Side-chain swaps in a minibinder for a DUF6941 family protein

The target is a DUF6941 family protein from Amycolatopsis.

Target sequence: MRINVLLGDSAQVDSGGKAHILGLGWTRTGSPTAPMAVVVLLSLEEEEEAGKSHHVVVQLLDHKGGVVDLSASGFRRLEFDATIEPKAGMRVELPAVAPIVIQLGSLPLKTGEAYTWSVAVDGESNPDWSVNFTTNARANDATVNTI

Starting binder sequence: MEFTFDLPGGRKLRLKITKKFKGVPTQINANDDGELELLVFNKDGESVIFRARPEDEEPIVKYSSGKEITYKEFLEEDR

The predicted pose of the binder on its target:
Amino acid sequence: MRINVLLGDSAQVDSGGKAHILGLGWTRTGSPTAPMAVVVLLSLEEEEEAGKSHHVVVQLLDHKGGVVDLSASGFRRLEFDATIEPKAGMRVELPAVAPIVIQLGSLPLKTGEAYTWSVAVDGESNPDWSVNFTTNARANDATVNTI
Amino acid sequence: MEFTFDLPGGRKLRLKITKKFKGVPTQINANDDGELELLVFNKDGESVIFRARPEDEEPIVKYSSGKEITYKEFLEEDR
Repeated sequence: MRINVLLGDSAQVDSGGKAHILGLGWTRTGSPTAPMAVVVLLSLEEEEEAGKSHHVVVQLLDHKGGVVDLSASGFRRLEFDATIEPKAGMRVELPAVAPIVIQLGSLPLKTGEAYTWSVAVDGESNPDWSVNFTTNARANDATVNTI
Repeated sequence: MEFTFDLPGGRKLRLKITKKFKGVPTQINANDDGELELLVFNKDGESVIFRARPEDEEPIVKYSSGKEITYKEFLEEDR
């Protein structure tokens, strides 16, 4: 199974199974953050993955790999079971893809820090199943050129 | 299918999704005031929103038709 994790300003899943994403691709935000949308794409790579239940975990990690407490958003981590059913004729074509949208308000994160949205599936993690962003440095963190 | 949210203080919120409403694609909205919403669809494109507020005893369930019931009533109708 392949996982892609994307960041946008906002996103919405439609009844046809597509995600609509505005403001895709930012890597820096303030603190408190702007509202953000985490979009997770679950893609089948092999036919035997279809029709099976897969356990998905989504978490925000700090630069030390510690789980960030998202209490302002009412959760610390999200976990659920996903099943992706293939359509007729898909066994030799593009992977089947299902979107999961997580729309969040402003997060009170530390300034000048690196963060990672991370996804695990069936107890397996992968550094590529993630997206990184940073928070802006504090306004009084001036650079001084000295030799 | 079940969605689990780890809440502050070690509490968990669990939302059971019936066979009628598929768990993917899905949307989770986490509002700034601590409200959580989970949106799922049925095969006909009808949607259901599970809304959990910190002040409420249990989540509510809103249908796209405008029907609203408690989460307990939703589970009873799913029998």

All structures and binding effects here are computer predictions, not measurements.

Does swapping the binder's Asp6Glu, Thr26Ala and Asn31Thr damage binding? It doesn't; predicted binding improves, and this mutant becomes the running best. In the first strand, Glu6 keeps the backbone hydrogen bonds to target Arg76 and Arg77. In the third, Ala26 keeps those to target Pro99 and Val101 but no longer touches Ile100. Loop residue 31 only grazes the target either way. Binder Glu2 gains a backbone bond to target Asp81, so better strand pairing may contribute.

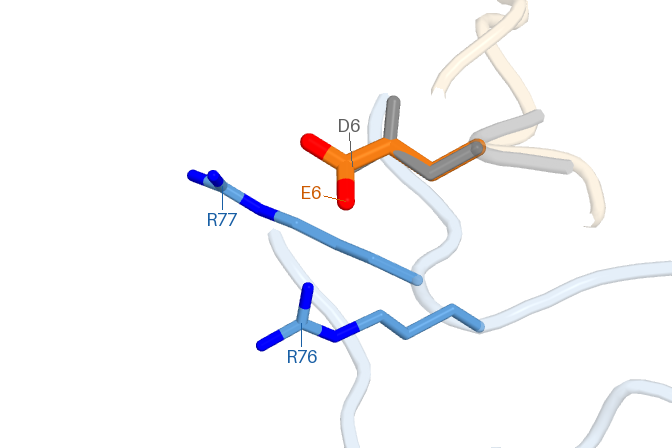
Asp6Glu beside target Arg76 and Arg77, with the old side chain gray, the new one orange and target residues blue. In every panel, a dashed line is a polar contact in that particular model; the text goes by what most predictions agree on, which may be fewer bonds.

If the Met1Lys, Leu7Asn, Lys12Gly mutant were made, would it lose grip? Yes, its predicted grip loosens sharply. Positions 1 and 12 make little or no contact before or after, but Leu7 rests on target Phe75, and polar Asn7 gives that up. The first strand also loses backbone bonds to target Arg77, Glu79 and Asp81, suggesting that it peels away.

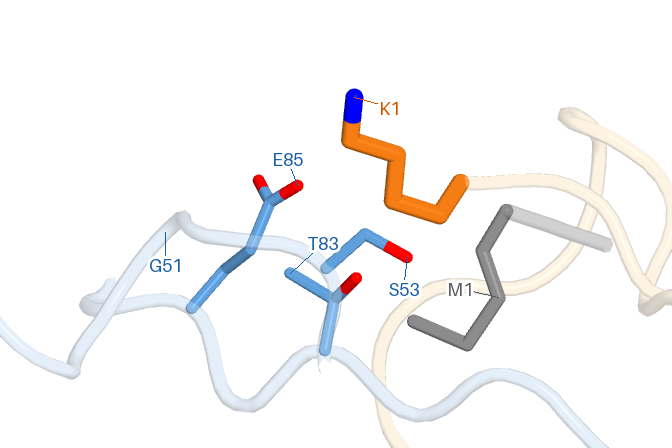
Met1Lys near target Gly51, Ser53, Thr83 and Glu85, with the old binder overlaid on the new pose.

If you tried Phe3Gln with Pro25Asp, what would you anticipate? A steep predicted decline, with no reliable placement of the binder. In the running best, Phe3 lies against target Phe80, and loop residue Pro25 against target Val13, Gly17 and Pro99. Both swaps put polar groups on nonpolar surfaces, so either could be responsible.

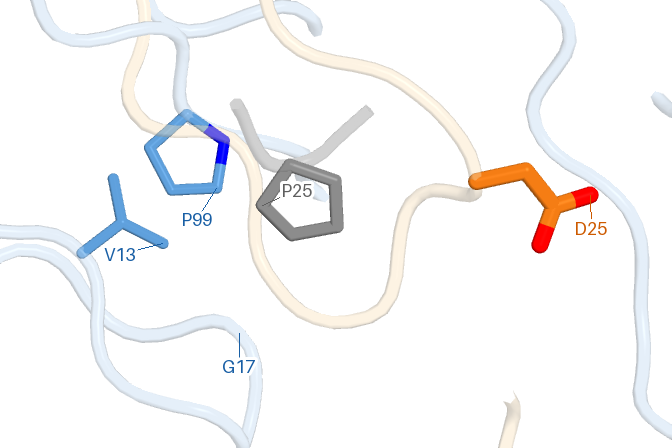
Pro25Asp overlaid on the earlier pose, by target Val13, Gly17 and Pro99.

Do Thr4Val and Asp32Asn together damage binding? They don't; computed binding improves, and both join the running best. Val4 keeps the backbone bond to target Glu79, and valine generally suits strands. Where Asp32 only skims the target, neutral Asn32 settles on Gly105 and hydrogen-bonds to the Ser106 backbone. Either swap could supply the gain.

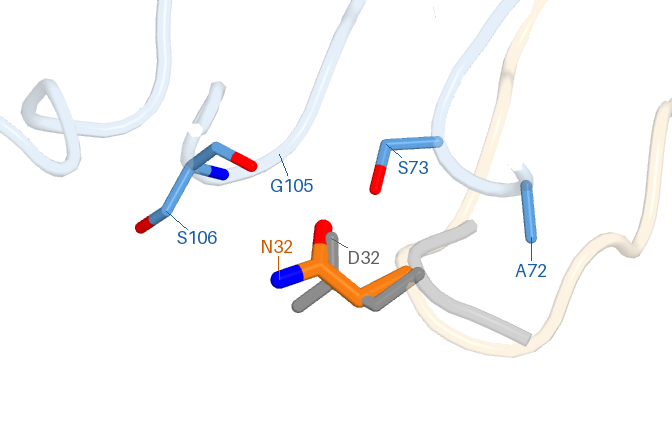
Asp32Asn with target Ala72, Ser73, Gly105 and Ser106.

Would the Val4Glu, Glu6Leu, Ala26Ser mutant lose grip? Yes, its modelled grip is far looser. Glu4 sits near the like charge of target Glu79 and loses the backbone bond to it. Leu6 gives up Glu6's salt bridge to target Arg76 and backbone bonds to Arg76 and Arg77, meeting Ser71 and Gly74 instead. Ser26 bonds to target Val101 but no longer to Pro99. The first strand seems to slip, perhaps through charge repulsion.

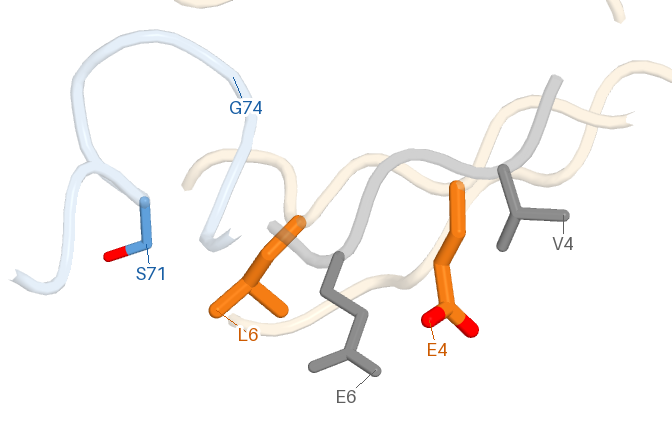
Glu6Leu and Val4Glu with target Ser71 and Gly74, the old binder overlaid on the new pose.

What would you anticipate from Val4Ile with Lys43Glu? A decline in predicted binding. Ile4 keeps the backbone bond to target Glu79 and adds packing there, while loop position 43 has no lasting contact either way. Binder Glu2 now lies near the like charge of target Asp81, but the contacts offer no firm explanation.

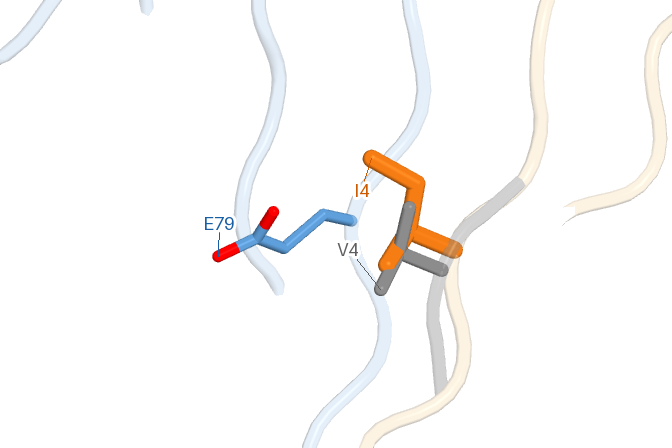
Val4Ile beside target Glu79.

Do Lys16Leu and Phe41Tyr damage binding? They do; predicted binding suffers. Position 16, in the second strand, stays clear of the target. In the fourth strand, Phe41 covers target Val13, Asp14 and Ser15, and Tyr41 trades the Val13 packing for a hydrogen bond to its backbone. That modest exchange doesn't clearly explain the loss.

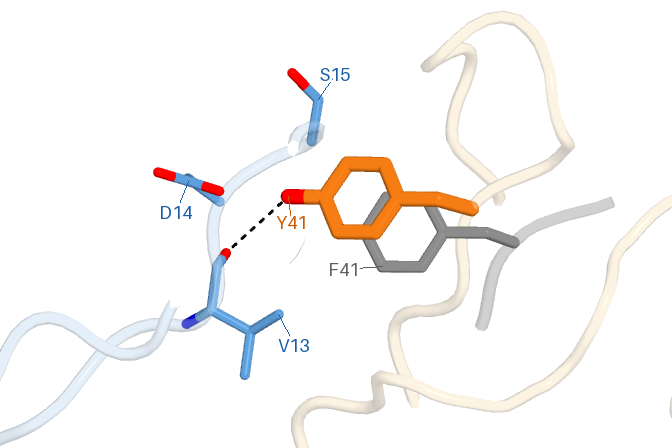
Phe41Tyr against target Val13, Asp14 and Ser15.

Would the Gly23Asn, Tyr71His mutant lose grip? No, its computed grip tightens, making it the running best. Gly23 has no lasting contact, whereas Asn23 reaches from its loop to hydrogen-bond with the backbone of target Asp81 and Thr83. Helix position 71 stays off the interface, so the new bonds are the likelier cause, though the swaps are not tested apart.

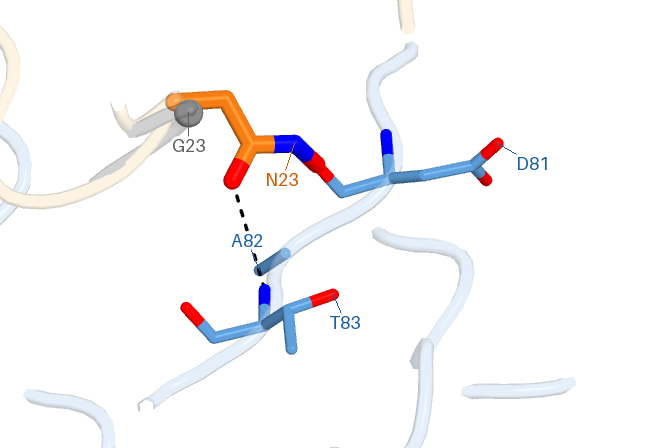
Gly23Asn beside target Asp81, Ala82 and Thr83.

If you tried Val4Ile with Pro25Ala, what would you expect? A predicted decline. Ile4 still pairs with target Glu79, and Ala25 touches the same residues as proline. However, binder Asn23 loses its bond to target Asp81, Val24 leaves target Ile100, and Leu7 leaves target Phe75. Proline's rigid ring may hold its loop neighbors in place.

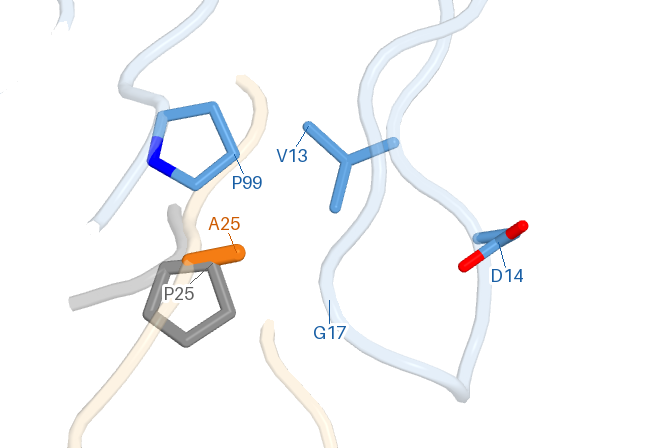
Pro25Ala among target Val13, Asp14, Gly17 and Pro99.

Does Pro25Ala with Lys43Glu damage binding? It does; modelled binding suffers badly. Ala25 keeps proline's contacts, and position 43 still has none. Again binder Asn23 lets go of target Asp81, and here Val24 loses target Ala82 and Ala98. This fits a loosened loop, although it doesn't explain why the drop is so large.

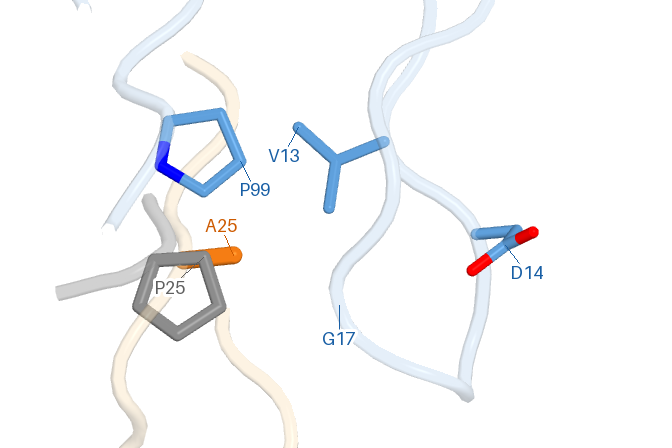
Pro25Ala facing target Val13, Asp14, Gly17 and Pro99.

Would the Val4Ile, Val24Asn, Leu36Ile mutant lose grip? No, its predicted grip stays about the same, and the running best stands. Val24 nestles among target Ala82, Ile84, Ala98 and Ile100. Asn24 keeps only Ala98 but hydrogen-bonds to the Thr83 backbone, which may compensate. Ile4 preserves the strand pairing, and Ile36, in the fourth strand, adds target Gly74 to leucine's contact with Phe75.

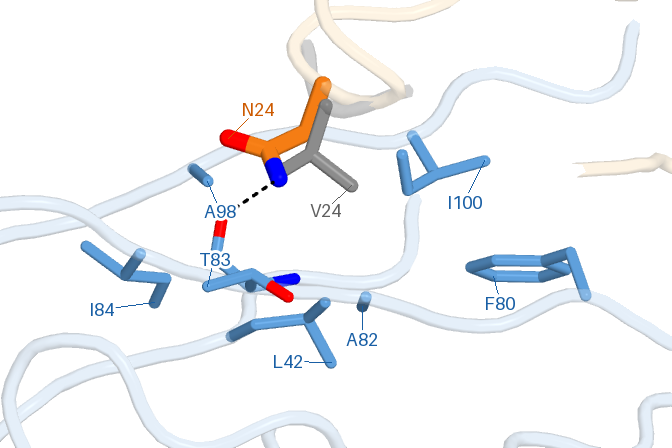
Val24Asn near target Ala82, Thr83, Ile84, Ala98 and Ile100.

What would you anticipate from Glu2Lys with Pro25Ala? A decline in computed binding. Glu2 only brushes the target, while Lys2 forms a salt bridge and a backbone bond with its Asp81. Ala25 retains proline's contacts, yet binder Asn23 again loses target Asp81, and Val24 loses target Ala82 and Ile100. The weakened loop seems to outweigh the new charge pair.

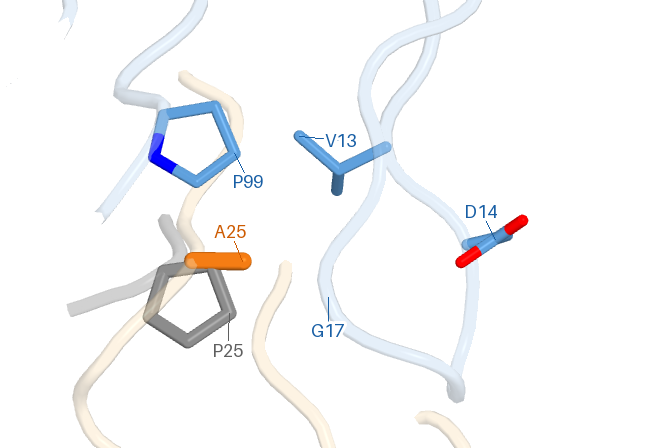
Pro25Ala with target Val13, Asp14, Gly17 and Pro99.

Do Phe41Tyr and Lys43Glu damage binding? They don't; predicted binding is roughly stable, and neither is carried forward. Tyr41 gives up target Val13, keeps Asp14 and Ser15, and hydrogen-bonds to the Ser15 backbone. Position 43 remains out of contact. Both swaps appear earlier in poorer mutants, so neither looks harmful in every setting.

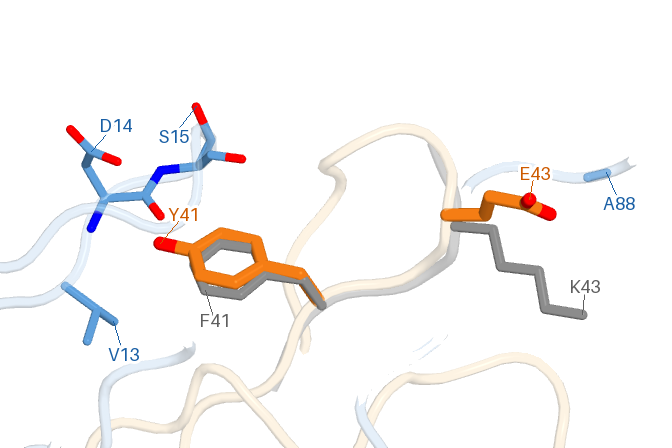
Phe41Tyr and Lys43Glu with target Val13, Asp14, Ser15 and Ala88.

Would the Glu6Tyr, Ala30Asn mutant lose grip? No, its modelled grip is about the same, leaving the running best in place. Tyr6 keeps the backbone pairing and replaces the salt bridge to target Arg76 with packing and a hydrogen bond at Glu79. In the third strand, Asn30 leaves target Ser73, keeps Gln103 and adds bonds to the Gly74 and Gly105 backbone. Binder Ile28 and Leu36 lose target Leu78 and Phe75 respectively, so gains and losses may cancel.

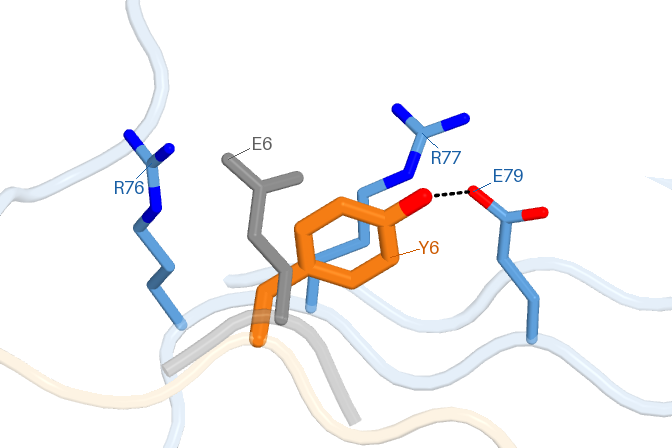
Glu6Tyr beside target Arg76, Arg77 and Glu79.

If you tried Val24Asn, Pro25Ala and Phe41Tyr, what would you expect? A predicted decline. Ala25 keeps proline's contacts, and Tyr41 keeps phenylalanine's while bonding to the backbone of target Val13. But Asn24 loses valine's packing without gaining the bond to target Thr83 seen earlier, and Asn23 loses target Asp81. Asparagine at 24 may need proline beside it to find a partner.

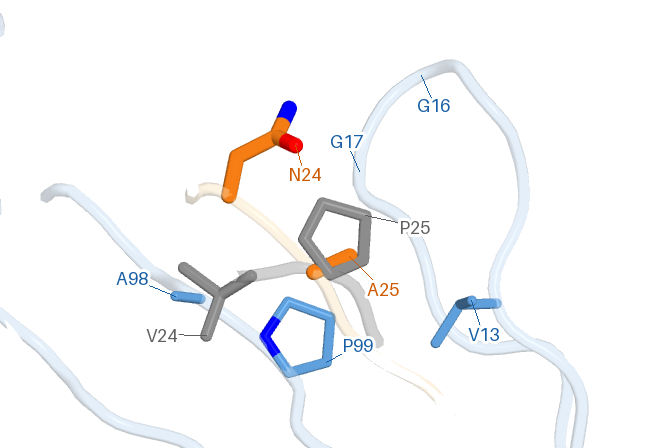
Val24Asn and Pro25Ala near target Val13, Gly16, Gly17, Ala98 and Pro99, with the old binder overlaid on the new pose.

Do Phe3Leu and Gln27His damage binding? They do; computed binding falls steeply. Phe3 spans target Leu78 and Phe80, while the smaller leucine reaches only Phe80. In the third strand, Gln27 hydrogen-bonds to the backbone of target Ala11 and Val13, whereas His27 merely rests on Gln12 and Val101. Lost nonpolar cover and lost hydrogen bonds could both contribute.

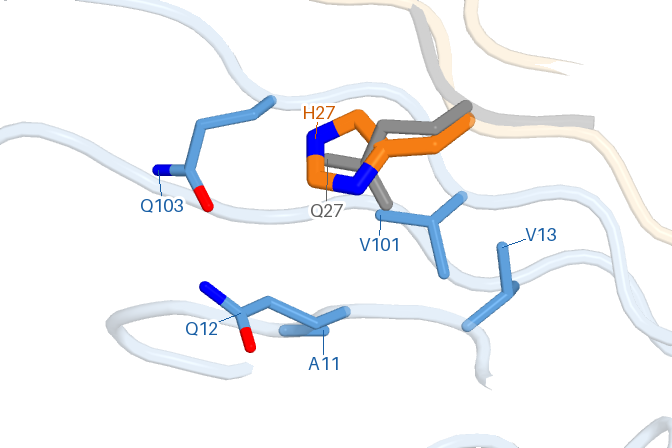
Gln27His among target Ala11, Gln12, Val13, Val101 and Gln103.

Would the Asn23Lys, Phe41Ile mutant lose grip? Yes, its predicted grip loosens greatly. Lys23 loses asparagine's bonds to the backbone of target Asp81 and Thr83, and only grazes Thr83 and Glu85. Ile41 keeps target Ser15 but not Val13 or Asp14, probably because it lacks the breadth of an aromatic ring.

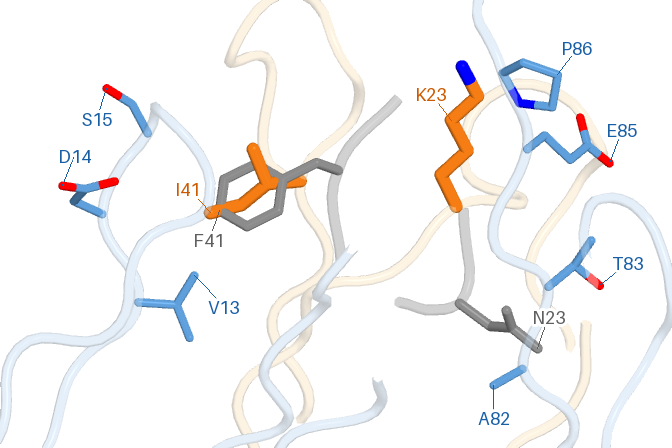
Phe41Ile and Asn23Lys near target Val13, Asp14, Ser15, Thr83 and Glu85.

What would you anticipate from Val4Ile, Pro25Ala and Thr31Asp? A large predicted decline. Ile4 and Ala25 keep their predecessors' contacts, but binder Asn23 and Val24 again lose target Asp81 and Ile100 respectively. Thr31, which in the running best lies against target Gln103, Leu104 and Gly105, becomes an aspartate that hardly reaches the target. The drop exceeds that from Val4Ile and Pro25Ala alone, implicating Asp31, despite new salt bridges from binder Glu6 to target Arg77 and binder Lys22 to target Glu85.

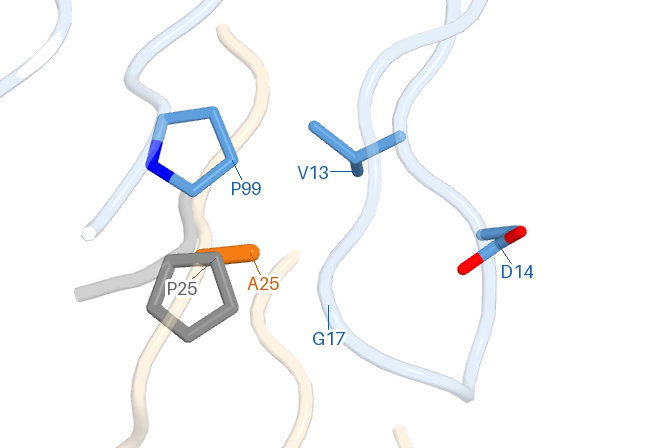
Pro25Ala next to target Val13, Asp14, Gly17 and Pro99.

The best design overall carries Thr4Val, Asp6Glu, Gly23Asn, Thr26Ala, Asn31Thr, Asp32Asn and Tyr71His. It is predicted to bind far better than the start, with a confidently modelled interface.

Final binder sequence: MEFVFELPGGRKLRLKITKKFKNVPAQINATNDGELELLVFNKDGESVIFRARPEDEEPIVKYSSGKEITHKEFLEEDR

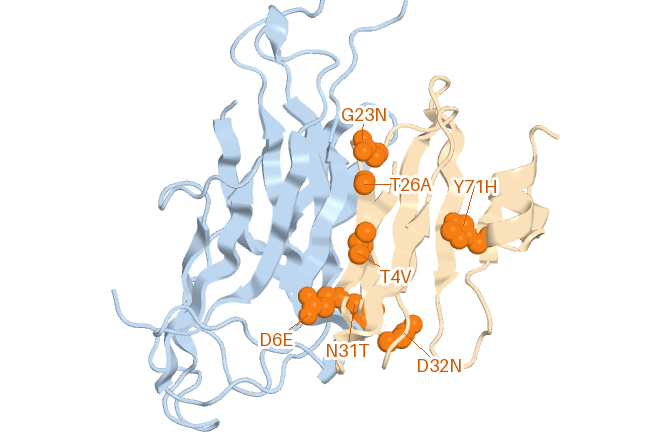
The final complex, with the target pale blue, the binder pale orange and side chains that differ from the start as orange spheres.

The predictions favor a binder that pairs two strands with this target: its first along target Arg76 to Glu79, and its third along target Pro99 to Gln103. Large nonpolar side chains at binder Phe3, Phe5, Leu7, Ile28 and Leu36 cover target Phe75, Leu78, Phe80 and Ile102. Valine suits position 4, while position 6 accepts glutamate or tyrosine, both of which keep the pairing.

Around those strands, the predictions favor asparagine at binder position 23 and glutamine at 27 to bond with the target's backbone, an aromatic ring at 41 over target Val13 to Ser15, and threonine at 31. Valine at 24 fills a nonpolar patch, though asparagine can serve when proline follows. Every mutant lacking Pro25 fares worse, although that swap is never tested alone. The predictions also argue against acidic residues at binder positions 4, 25 and 31, smaller or polar ones at 3 and 7, and added salt bridges that come at the cost of the loop's fit.